Antibody variants against a Bacteroidota SRPBCC domain-containing protein

The target is an SRPBCC domain-containing protein from Bacteroidota: MEKFKITVKLNCKAKDVFTGWLNSKTHSAFTGGAEAVTSVNEGGSFSAYDGYITGTNVEIFPHKRIIQKWRTTEFDESDKDSVLELLFTQKEDYTLMALSHTNIPDGQGEKYKKGWKDHYFTFMKKYFEKETV

The starting antibody Fv, numbered sequentially along its heavy (H:) and light (L:) chains: VH: EVQLVQSGAEVKKPGASVKVSCKASGYTLTVFYMHWVRQAPGQGLEWIGYINPDTGKTTYRRKFQGRVTMTADTSTSTVYMELSSLRSEDTAVYYCARQAYSWFFVTALLYWGQGTLVTVSS VL: DVQVTQSPSSLSASVGDRVTITCRSSQSLRRNLSKNDLSWYLHKPGKAPQLLIYEAKRRASGVPDRFSGSGSGTDFTLTISSLQPEDFATYYCQQYKELPLTFGQGTKVEIK

The two are predicted to dock like this:
Amino acid sequence: MEKFKITVKLNCKAKDVFTGWLNSKTHSAFTGGAEAVTSVNEGGSFSAYDGYITGTNVEIFPHKRIIQKWRTTEFDESDKDSVLELLFTQKEDYTLMALSHTNIPDGQGEKYKKGWKDHYFTFMKKYFEKETV
Amino acid sequence: EVQLVQSGAEVKKPGASVKVSCKASGYTLTVFYMHWVRQAPGQGLEWIGYINPDTGKTTYRRKFQGRVTMTADTSTSTVYMELSSLRSEDTAVYYCARQAYSWFFVTALLYWGQGTLVTVSS
Amino acid sequence: DVQVTQSPSSLSASVGDRVTITCRSSQSLRRNLSKNDLSWYLHKPGKAPQLLIYEAKRRASGVPDRFSGSGSGTDFTLTISSLQPEDFATYYCQQYKELPLTFGQGTKVEIK
């Protein structure tokens, strides 16, 4: 099993990225428009990237922390879900989001580490840039 | 709703070049690879190659290397395929196709453009 | 290159018939225990190909449930449980385990 931790600086309030993660329309925007179906409830199911990603909410601490069971279609049926933890730290003018991903199937860790950066952080940064109208 | 809309039919002479466009809507172009596939009259489907619209990196089937160039214009959400040194056997309907969902490999071709007939005749 | 070969090359059938088409790969298409990198397309002249099945057995959104895929490793089957008038077309399997992407030669399903 593999694990990693990465961070991203987002030009927003922690409340906004937290709320967006659990909102289907906003989460979809965080992936460049791929379909997402989310739940705000602990125990609730979610999917992202048109079902490539699926999982369940484990713990939700409003505006601060989200823990999710997480898998993709790359997981074998016998693989247990990985664990995703998002920690949102409010700074004066921005939010630090710390992403910890653990219990990852062997051989997949580096690919997901790069995938988070390419397929989430890139779009999330664009979403929270100063873009009006 | 994801849509891929291609440029219109083309008639070319042998030795010329053709550039087919594929305009994407309903998603952000840079998220997924875009493939090109053709079908010559009476023949099956033939994969040409793909482009990663985010990086511009391309991969072409060996028989097309040196004759095909794929490009992406993210400002217009459009991918282009240019085929040069045209021969009569390049007469075909050319399709763009967006792959399905994967972060780290090529997958099935989920959304297809309407096709562009390219006819090469003297 | 990975080659995929379909059988039969053509078949004649009537509305209501059960139709099976096979696809054999020169190499295993298995990605993991449950997933294989094989897709099936329906193609009619003058229209874009339509994805029916991917991951060997997963039906694409909006595809009628009379279409099903099965198989693993090197041997795969597309089944149409009750052929409809709109199903007379050419069917292609396609592997996406390795580049270049390769299609089977096609199976033309014709009206009897």
């Amino acid at each position: 099993m593999e694990k990693f931790k990465i961070t991203v600086k987002l030009n927003c309030k922690a409340k906004d990225v937290f709320t967006g993660w659990l909102n289907s329309k906003t989460h979809s925007a965080f992936t460049g428009g791929a379909e997402a179906v989310t739940s705000v409830n602990e125990g609730g199911s979610f999917s992202a990237y048109d079902g490539y990603i699926t999982g369940t909410n484990v713990e939700i601490f409003p505006h601060k922390r989200i823990i999710q069971k997480w898998r993709t279609t790359e997981f074998d049926e016998s693989d247990k879900d990985s664990v995703l933890e998002l920690l949102f730290t409010q700074k004066e003018d921005y939010t630090l989001m710390a992403l910890s991903h653990t219990n990852i199937p062997d051989g997949q860790g580096e690919k997901y580490k790069k995938g988070w950066k390419d397929h989430y952080f890139t779009f999330m940064k664009k979403y929270f840039e100063k873009e009006t109208v | 709703e994801v849509q891929l809309v291609q440029s219109g039919a083309e008639v070319k002479k042998p030795g010329a070049s053709v550039k087919v466009s594929c305009k994407a809507s309903g998603y952000t172009l840079t998220v997924f690879y875009m493939h090109w596939v053709r079908q010559a009259p009476g023949q099956g489907l033939e994969w040409i190659g793909y482009i990663n619209p985010d990086t511009g990196k391309t991969t072409y089937r060996r028989k097309f290397q040196g004759r095909v160039t794929m490009t992406a214009d993210t400002s217009t959400s459009t991918v282009y395929m240019e085929l040069s040194s045209l021969r009569s056997e390049d007469t075909a309907v050319y399709y763009c196709a967006r792959q399905a969902y994967s972060w780290f490999f090529v997958t099935a071709l989920l959304y297809w453009g309407q096709g562009t007939l390219v006819t090469v005749s003297s | 290159d990975v080659q995929v070969t379909q059988s039969p090359s053509s078949l004649s059938a009537s509305v209501g018939d059960r139709v099976t088409i096979t696809c054999r790969s020169s190499q295993s298409l298995r990605r993991n225990l449950s997933k294989n990198d094989l897709s099936w397309y329906l193609h009619k002249p003058g229209k874009a190909p339509q994805l029916l099945i991917y991951e060997a057995k997963r039906r694409a959104s909006g595809v009628p449930d009379r279409f099903s895929g099965s198989g693993s490793g090197t041997d795969f089957t597309l089944t149409i449980s009750s052929l409809q008038p709109e199903d007379f077309a050419t069917y292609y399997c396609q592997q996406y385990k390795e580049l270049p992407l390769t299609f089977g030669q096609g199976t033309k399903v014709e009206i009897k």

Every structure and binding outcome here comes from computation, and none has been measured.

Q: Evaluate H:Tyr101Pro + L:Leu33Arg against the starting design: better binder, worse binder, or equivalent?

A: A far better binder, by prediction. In CDR-H3, H:Tyr101 lies against the target's Tyr49, Asp50 and Tyr52. Proline keeps the last two, while H:Val31 picks up Tyr49. In CDR-L1, L:Leu33 touches target Asp76 and hydrogen-bonds to it through the backbone, whereas the arginine finds no steady partner. These contacts do not explain the gain. Proline may stiffen the loop in a useful shape, but neither mutation can take sole credit. Both carry forward into the parent, the best design so far.

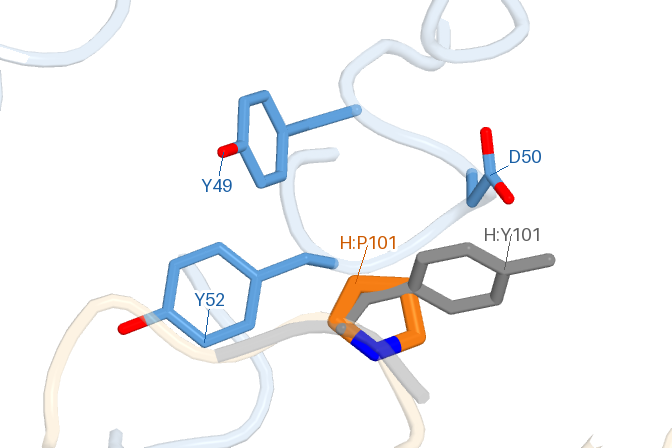
H:Tyr101Pro, with the old side chain in gray, the new one in orange, and target Tyr49, Asp50 and Tyr52 in blue. In every panel, a dashed line is a polar contact in that particular model; the discussion ignores those that don't recur across predictions.

Q: Does H:Gly26Leu + L:Glu55Leu make the parent a weaker binder?

A: No, predicted binding is about the same. Position H:26 in CDR-H1 makes no lasting contact either way. In CDR-L2, leucine rests against target Thr73, which the glutamate only grazes, but H:Val31 loses target Tyr49. The parent stays as it is.

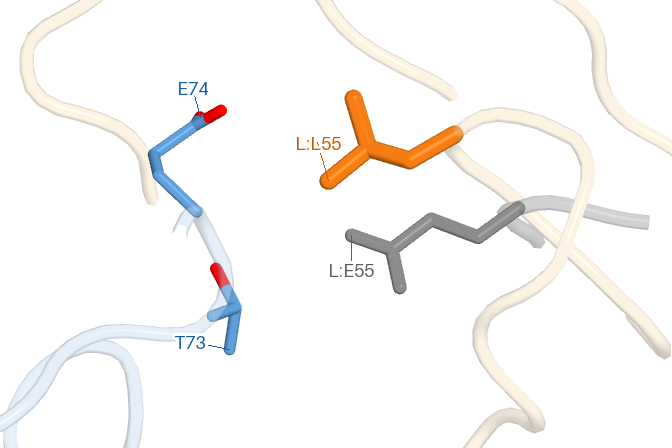
L:Glu55Leu beside target Thr73 and Glu74.

Q: Claim: the H:Arg98Asn variant binds better than the parent. Agree or disagree?

A: Disagree; it is predicted to bind far worse. H:Arg98, at the base of CDR-H3, forms a salt bridge with target Asp50. Asparagine is shorter and neutral and makes no steady contact, so the lost charge pair is the likely cause.

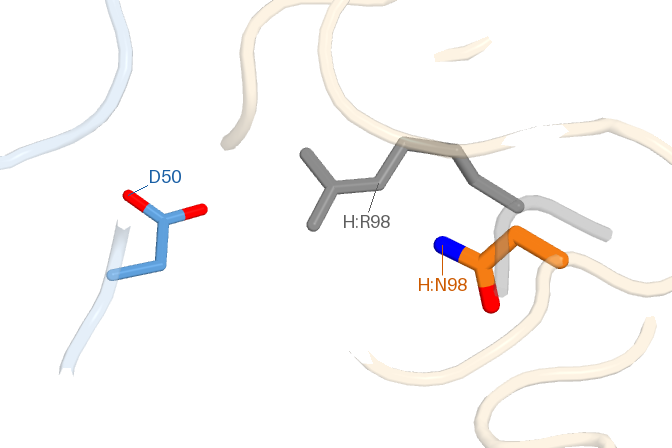
H:Arg98Asn beside target Asp50.

Q: Evaluate H:Trp103Thr + H:Phe104Tyr: better, worse, or equivalent?

A: Far worse, as modelled. In the parent's CDR-H3, H:Trp103 nestles among target Tyr49, Tyr52, Ile53 and Trp70 and the helical residues Tyr112, Gly115, Trp116, His119 and Tyr120. Its backbone also hydrogen-bonds to Tyr52. H:Phe104 lies against target Glu74, Gln108, Lys111 and Tyr112. The variant cannot be placed reliably, so its contacts are unknown. Threonine is probably too small for this aromatic pocket, though the tyrosine may share the blame.

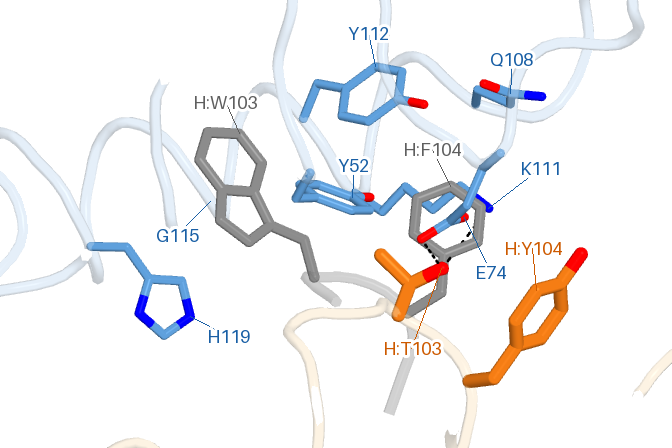
H:Trp103Thr + H:Phe104Tyr among target residues including Tyr52, Glu74, Tyr112 and His119.

Q: Does H:Pro101Leu weaken binding?

A: Yes, predicted binding is far weaker. Leucine keeps proline's contacts with target Asp50 and Tyr52 and adds Tyr49, so lost contact is not the explanation. Proline's value may lie in its ring, which restricts the backbone just ahead of H:Trp103.

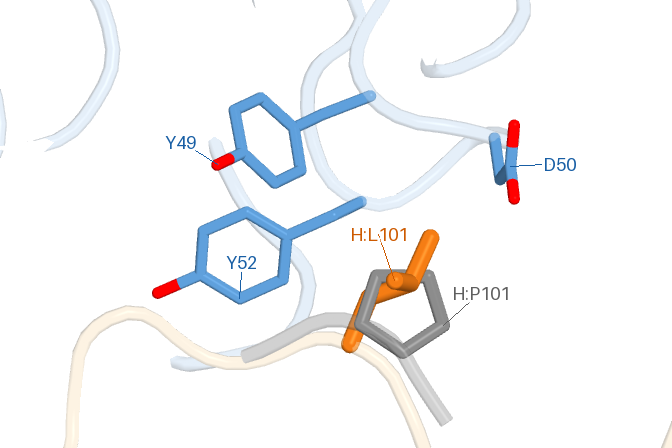
H:Pro101Leu beside target Tyr49, Asp50 and Tyr52.

Q: Claim: H:Pro101Thr + L:Lys35Tyr improves on the parent. Agree or disagree?

A: Disagree; computed binding is far worse. Threonine keeps target Tyr52 and trades Asp50 for Tyr49. In CDR-L1, L:Lys35 leans on target Glu74, while the tyrosine lies against Asp76 and hydrogen-bonds to the backbones of both. A decline despite these new bonds fits a need for proline's rigidity, although the two mutations cannot be separated.

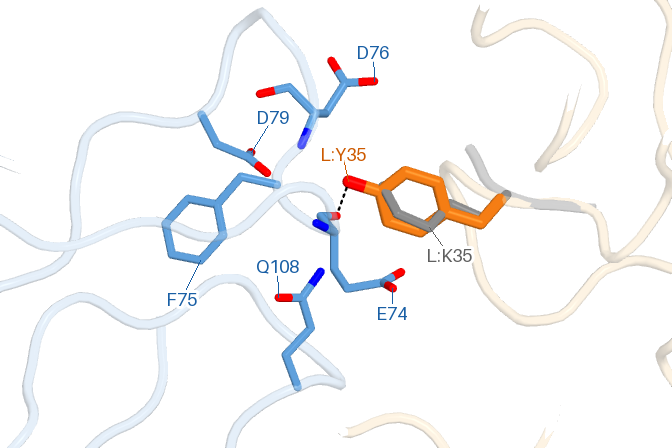
L:Lys35Tyr near target Glu74, Phe75 and Asp76, with the old binder overlaid on the new pose.

Q: Is H:Arg98Ile + L:Asn32Gln better than the parent, worse, or equivalent?

A: Worse, by prediction. Isoleucine cannot form the salt bridge to target Asp50, and H:Phe32 loses target Tyr49. In CDR-L1, L:Asn32 only brushes target Glu74, whereas the longer glutamine hydrogen-bonds to Gln108. H:Thr30 also gains a bond to the backbone of target Gly32. These additions apparently do not make up for the missing charge pair.

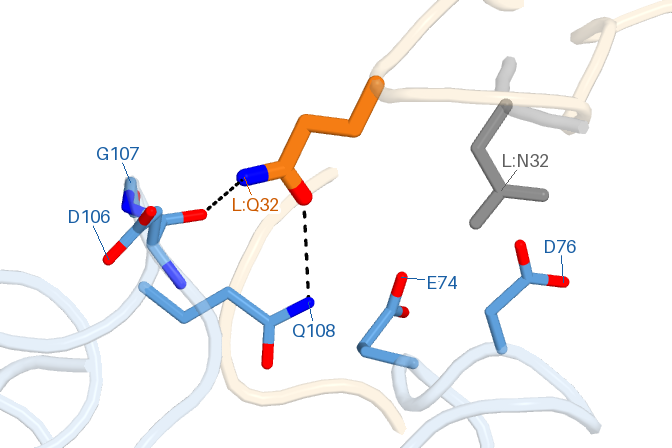
L:Asn32Gln near target Glu74, Asp76 and Gln108.

Q: Does H:Trp103Arg make this a weaker binder?

A: Yes, far weaker in the prediction. Tryptophan fills the aromatic pocket, while the arginine variant has no trustworthy position on the target. Arginine is large too, but it lacks the broad indole ring and would bring a charge that is probably costly to bury.

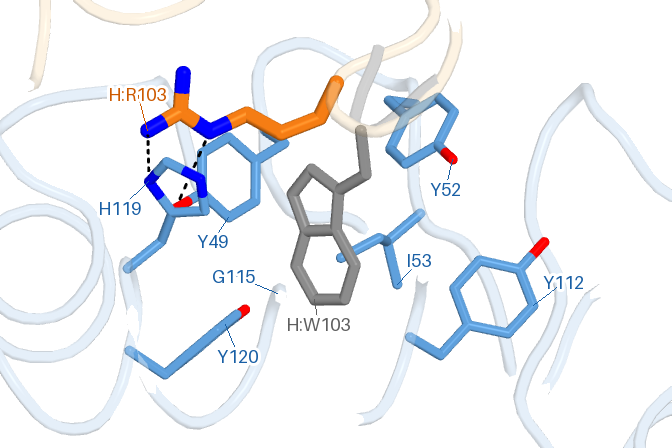
H:Trp103Arg among target residues including Tyr49, Tyr52, Tyr112 and Tyr120.

Q: Claim: the H:Trp103Leu + L:Arg31Tyr variant is a better binder than the parent. Agree or disagree?

A: Disagree; it is expected to bind far worse. The modelled complex is too uncertain to read contacts from. L:Arg31 in CDR-L1 only skims target Glu74 in this parent, so suspicion falls mainly on losing the tryptophan. A smaller hydrophobic side chain seems insufficient, though leucine is not tested alone.

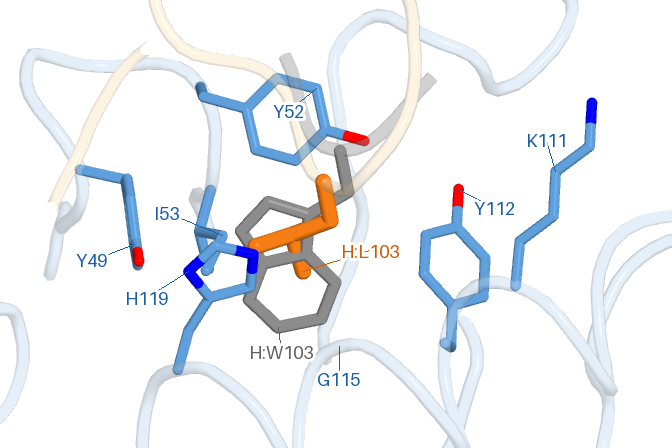
H:Trp103Leu among target residues including Tyr49, Tyr52, Ile53 and Tyr112.

Q: Evaluate H:Phe105Arg: better binder, worse binder, or equivalent?

A: A better binder, as computed. The CDR-H3 phenylalanine has no stable contact in the parent, while arginine forms a salt bridge with target Glu74. Positive charge plausibly suits this target loop, which also carries Asp76 and Glu77. L:Asn32 and L:Ser34 now touch those two residues, respectively, although H:Ser102 loses its hydrogen bond to Glu74 and L:Lys35 no longer leans on it. The mutation joins the parent.

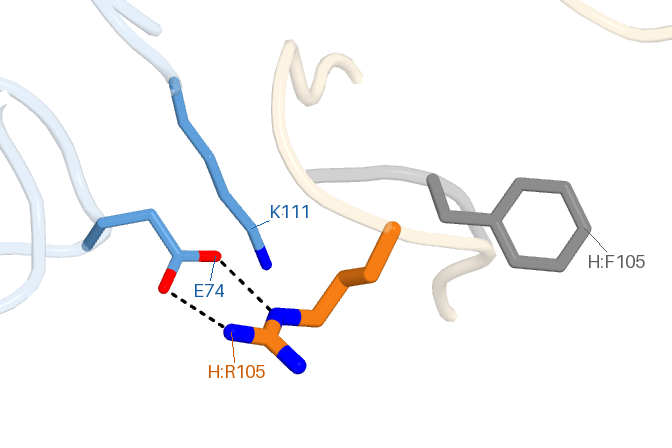
H:Phe105Arg beside target Glu74 and Lys111.

Q: Does L:Arg31Asp + L:Arg33Ser weaken binding?

A: Yes, modelled binding is far weaker. In the updated parent, L:Arg31 forms a salt bridge with target Glu74, and L:Arg33 hydrogen-bonds to target Ser78. Aspartate makes no steady contact, and serine only grazes target Asp76. The H:Arg105 salt bridge and the L:Ser34 backbone bond to Asp76 also vanish. Removing two positive charges and adding a negative one probably makes CDR-L1 a poor match for the acidic loop.

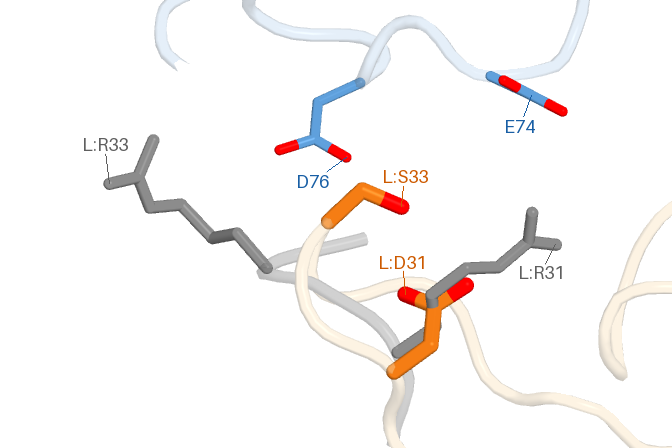
L:Arg31Asp + L:Arg33Ser near target Glu74 and Asp76, with the old binder overlaid on the new pose.

Q: Claim: L:Ser34Lys binds better than the parent. Agree or disagree?

A: Disagree; it is predicted to bind worse. This CDR-L1 serine hydrogen-bonds to target Asp76 through both backbone and side chain, and it touches Glu77. Lysine merely rests against Asp76, and L:Asn32 loses its contact there. A close polar fit seems to matter more at this spot than extra positive charge.

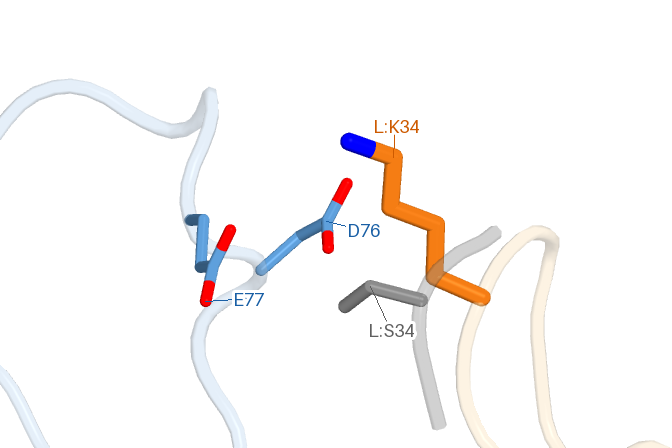
L:Ser34Lys beside target Asp76 and Glu77.

Q: Evaluate L:Ser34Tyr: better, worse, or equivalent?

A: Worse, by prediction. Tyrosine lies against target Asp76 and Ser78 but makes neither of serine's hydrogen bonds, and L:Asn32 again loses Asp76. Two chemically different large residues fall short alike, which suggests that small size matters.

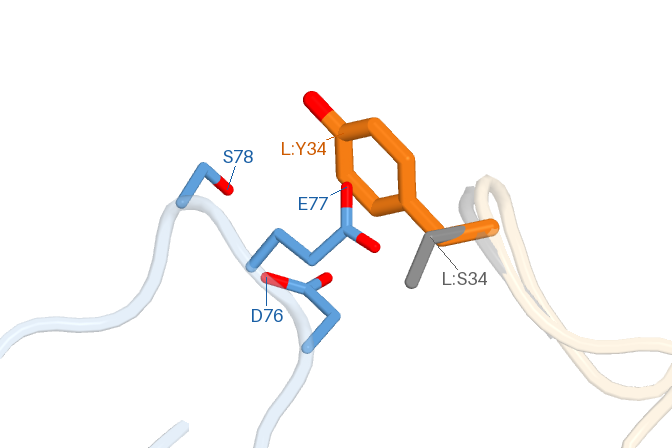
L:Ser34Tyr beside target Asp76, Glu77 and Ser78.

Q: Does H:Ser102Asn make the parent a weaker binder?

A: No, computed binding is essentially unchanged. The CDR-H3 serine has only glancing contact with target Tyr52 and Glu74. Asparagine sits against both and hydrogen-bonds to Glu74, but that bond may simply replace one to water. The mutation is not kept.

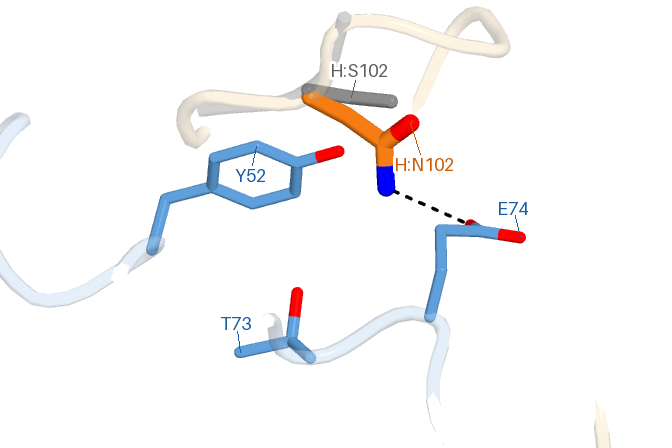
H:Ser102Asn beside target Tyr52, Thr73 and Glu74.

Q: Claim: H:Phe104Lys improves on the parent. Agree or disagree?

A: Disagree; modelled binding is worse. Lysine abandons phenylalanine's contacts with target Glu74, Gln108, Lys111 and Tyr112. It forms a salt bridge with target Asp118 and touches His119, but sits near the like charge of Lys114. H:Trp103 also loses its backbone bond to target Tyr52. The new charge pair probably cannot repay the lost aromatic packing and the disturbance next door.

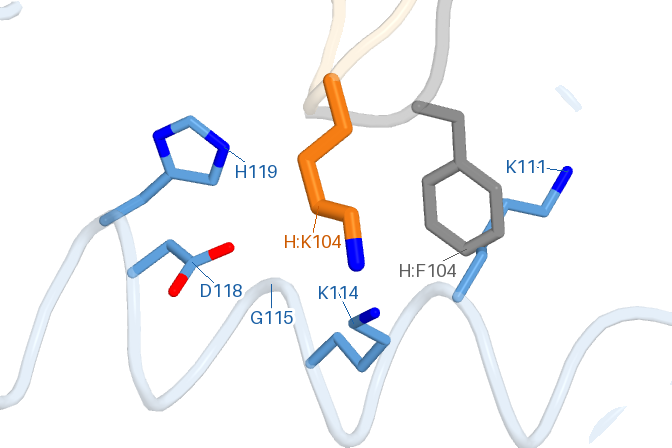
H:Phe104Lys near target Lys114, Asp118 and His119, with the old binder overlaid on the new pose.

The best design overall carries H:Tyr101Pro + H:Phe105Arg + L:Leu33Arg. It has a confidently modelled interface and is predicted to bind far better than the start: VH: EVQLVQSGAEVKKPGASVKVSCKASGYTLTVFYMHWVRQAPGQGLEWIGYINPDTGKTTYRRKFQGRVTMTADTSTSTVYMELSSLRSEDTAVYYCARQAPSWFRVTALLYWGQGTLVTVSS VL: DVQVTQSPSSLSASVGDRVTITCRSSQSLRRNRSKNDLSWYLHKPGKAPQLLIYEAKRRASGVPDRFSGSGSGTDFTLTISSLQPEDFATYYCQQYKELPLTFGQGTKVEIK

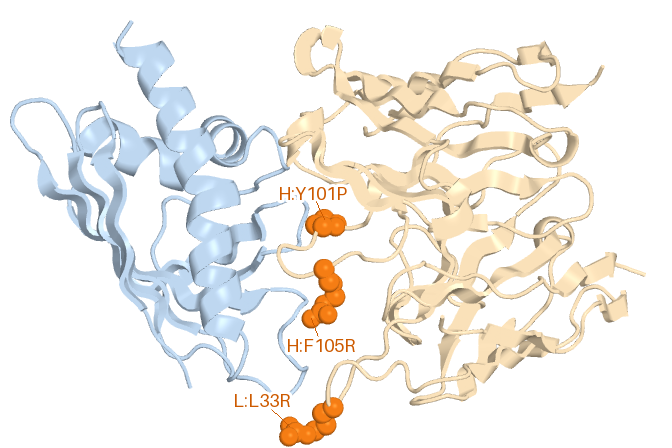
The final complex, with the target in pale blue, the binder in pale orange, and side chains that differ from the start as orange spheres.

Against this target, the predictions favor an interface built around CDR-H3. Tryptophan at H:103 fills the aromatic pocket, phenylalanine at H:104 covers the neighboring helical surface, and proline at H:101 probably holds the loop in shape. Around that core they favor arginines that reach specific acids: H:Arg98 for target Asp50, and H:Arg105 and L:Arg31 for target Glu74. L:Arg33 and a small, hydrogen-bonding serine at L:34 complete the fit to the acidic loop.

They disfavor replacing the two aromatic residues or the proline, removing the salt bridge to target Asp50, making CDR-L1 more negative, and putting bulk at L:34. Added contacts alone, as at H:102 or L:55, are no guarantee of better predicted binding.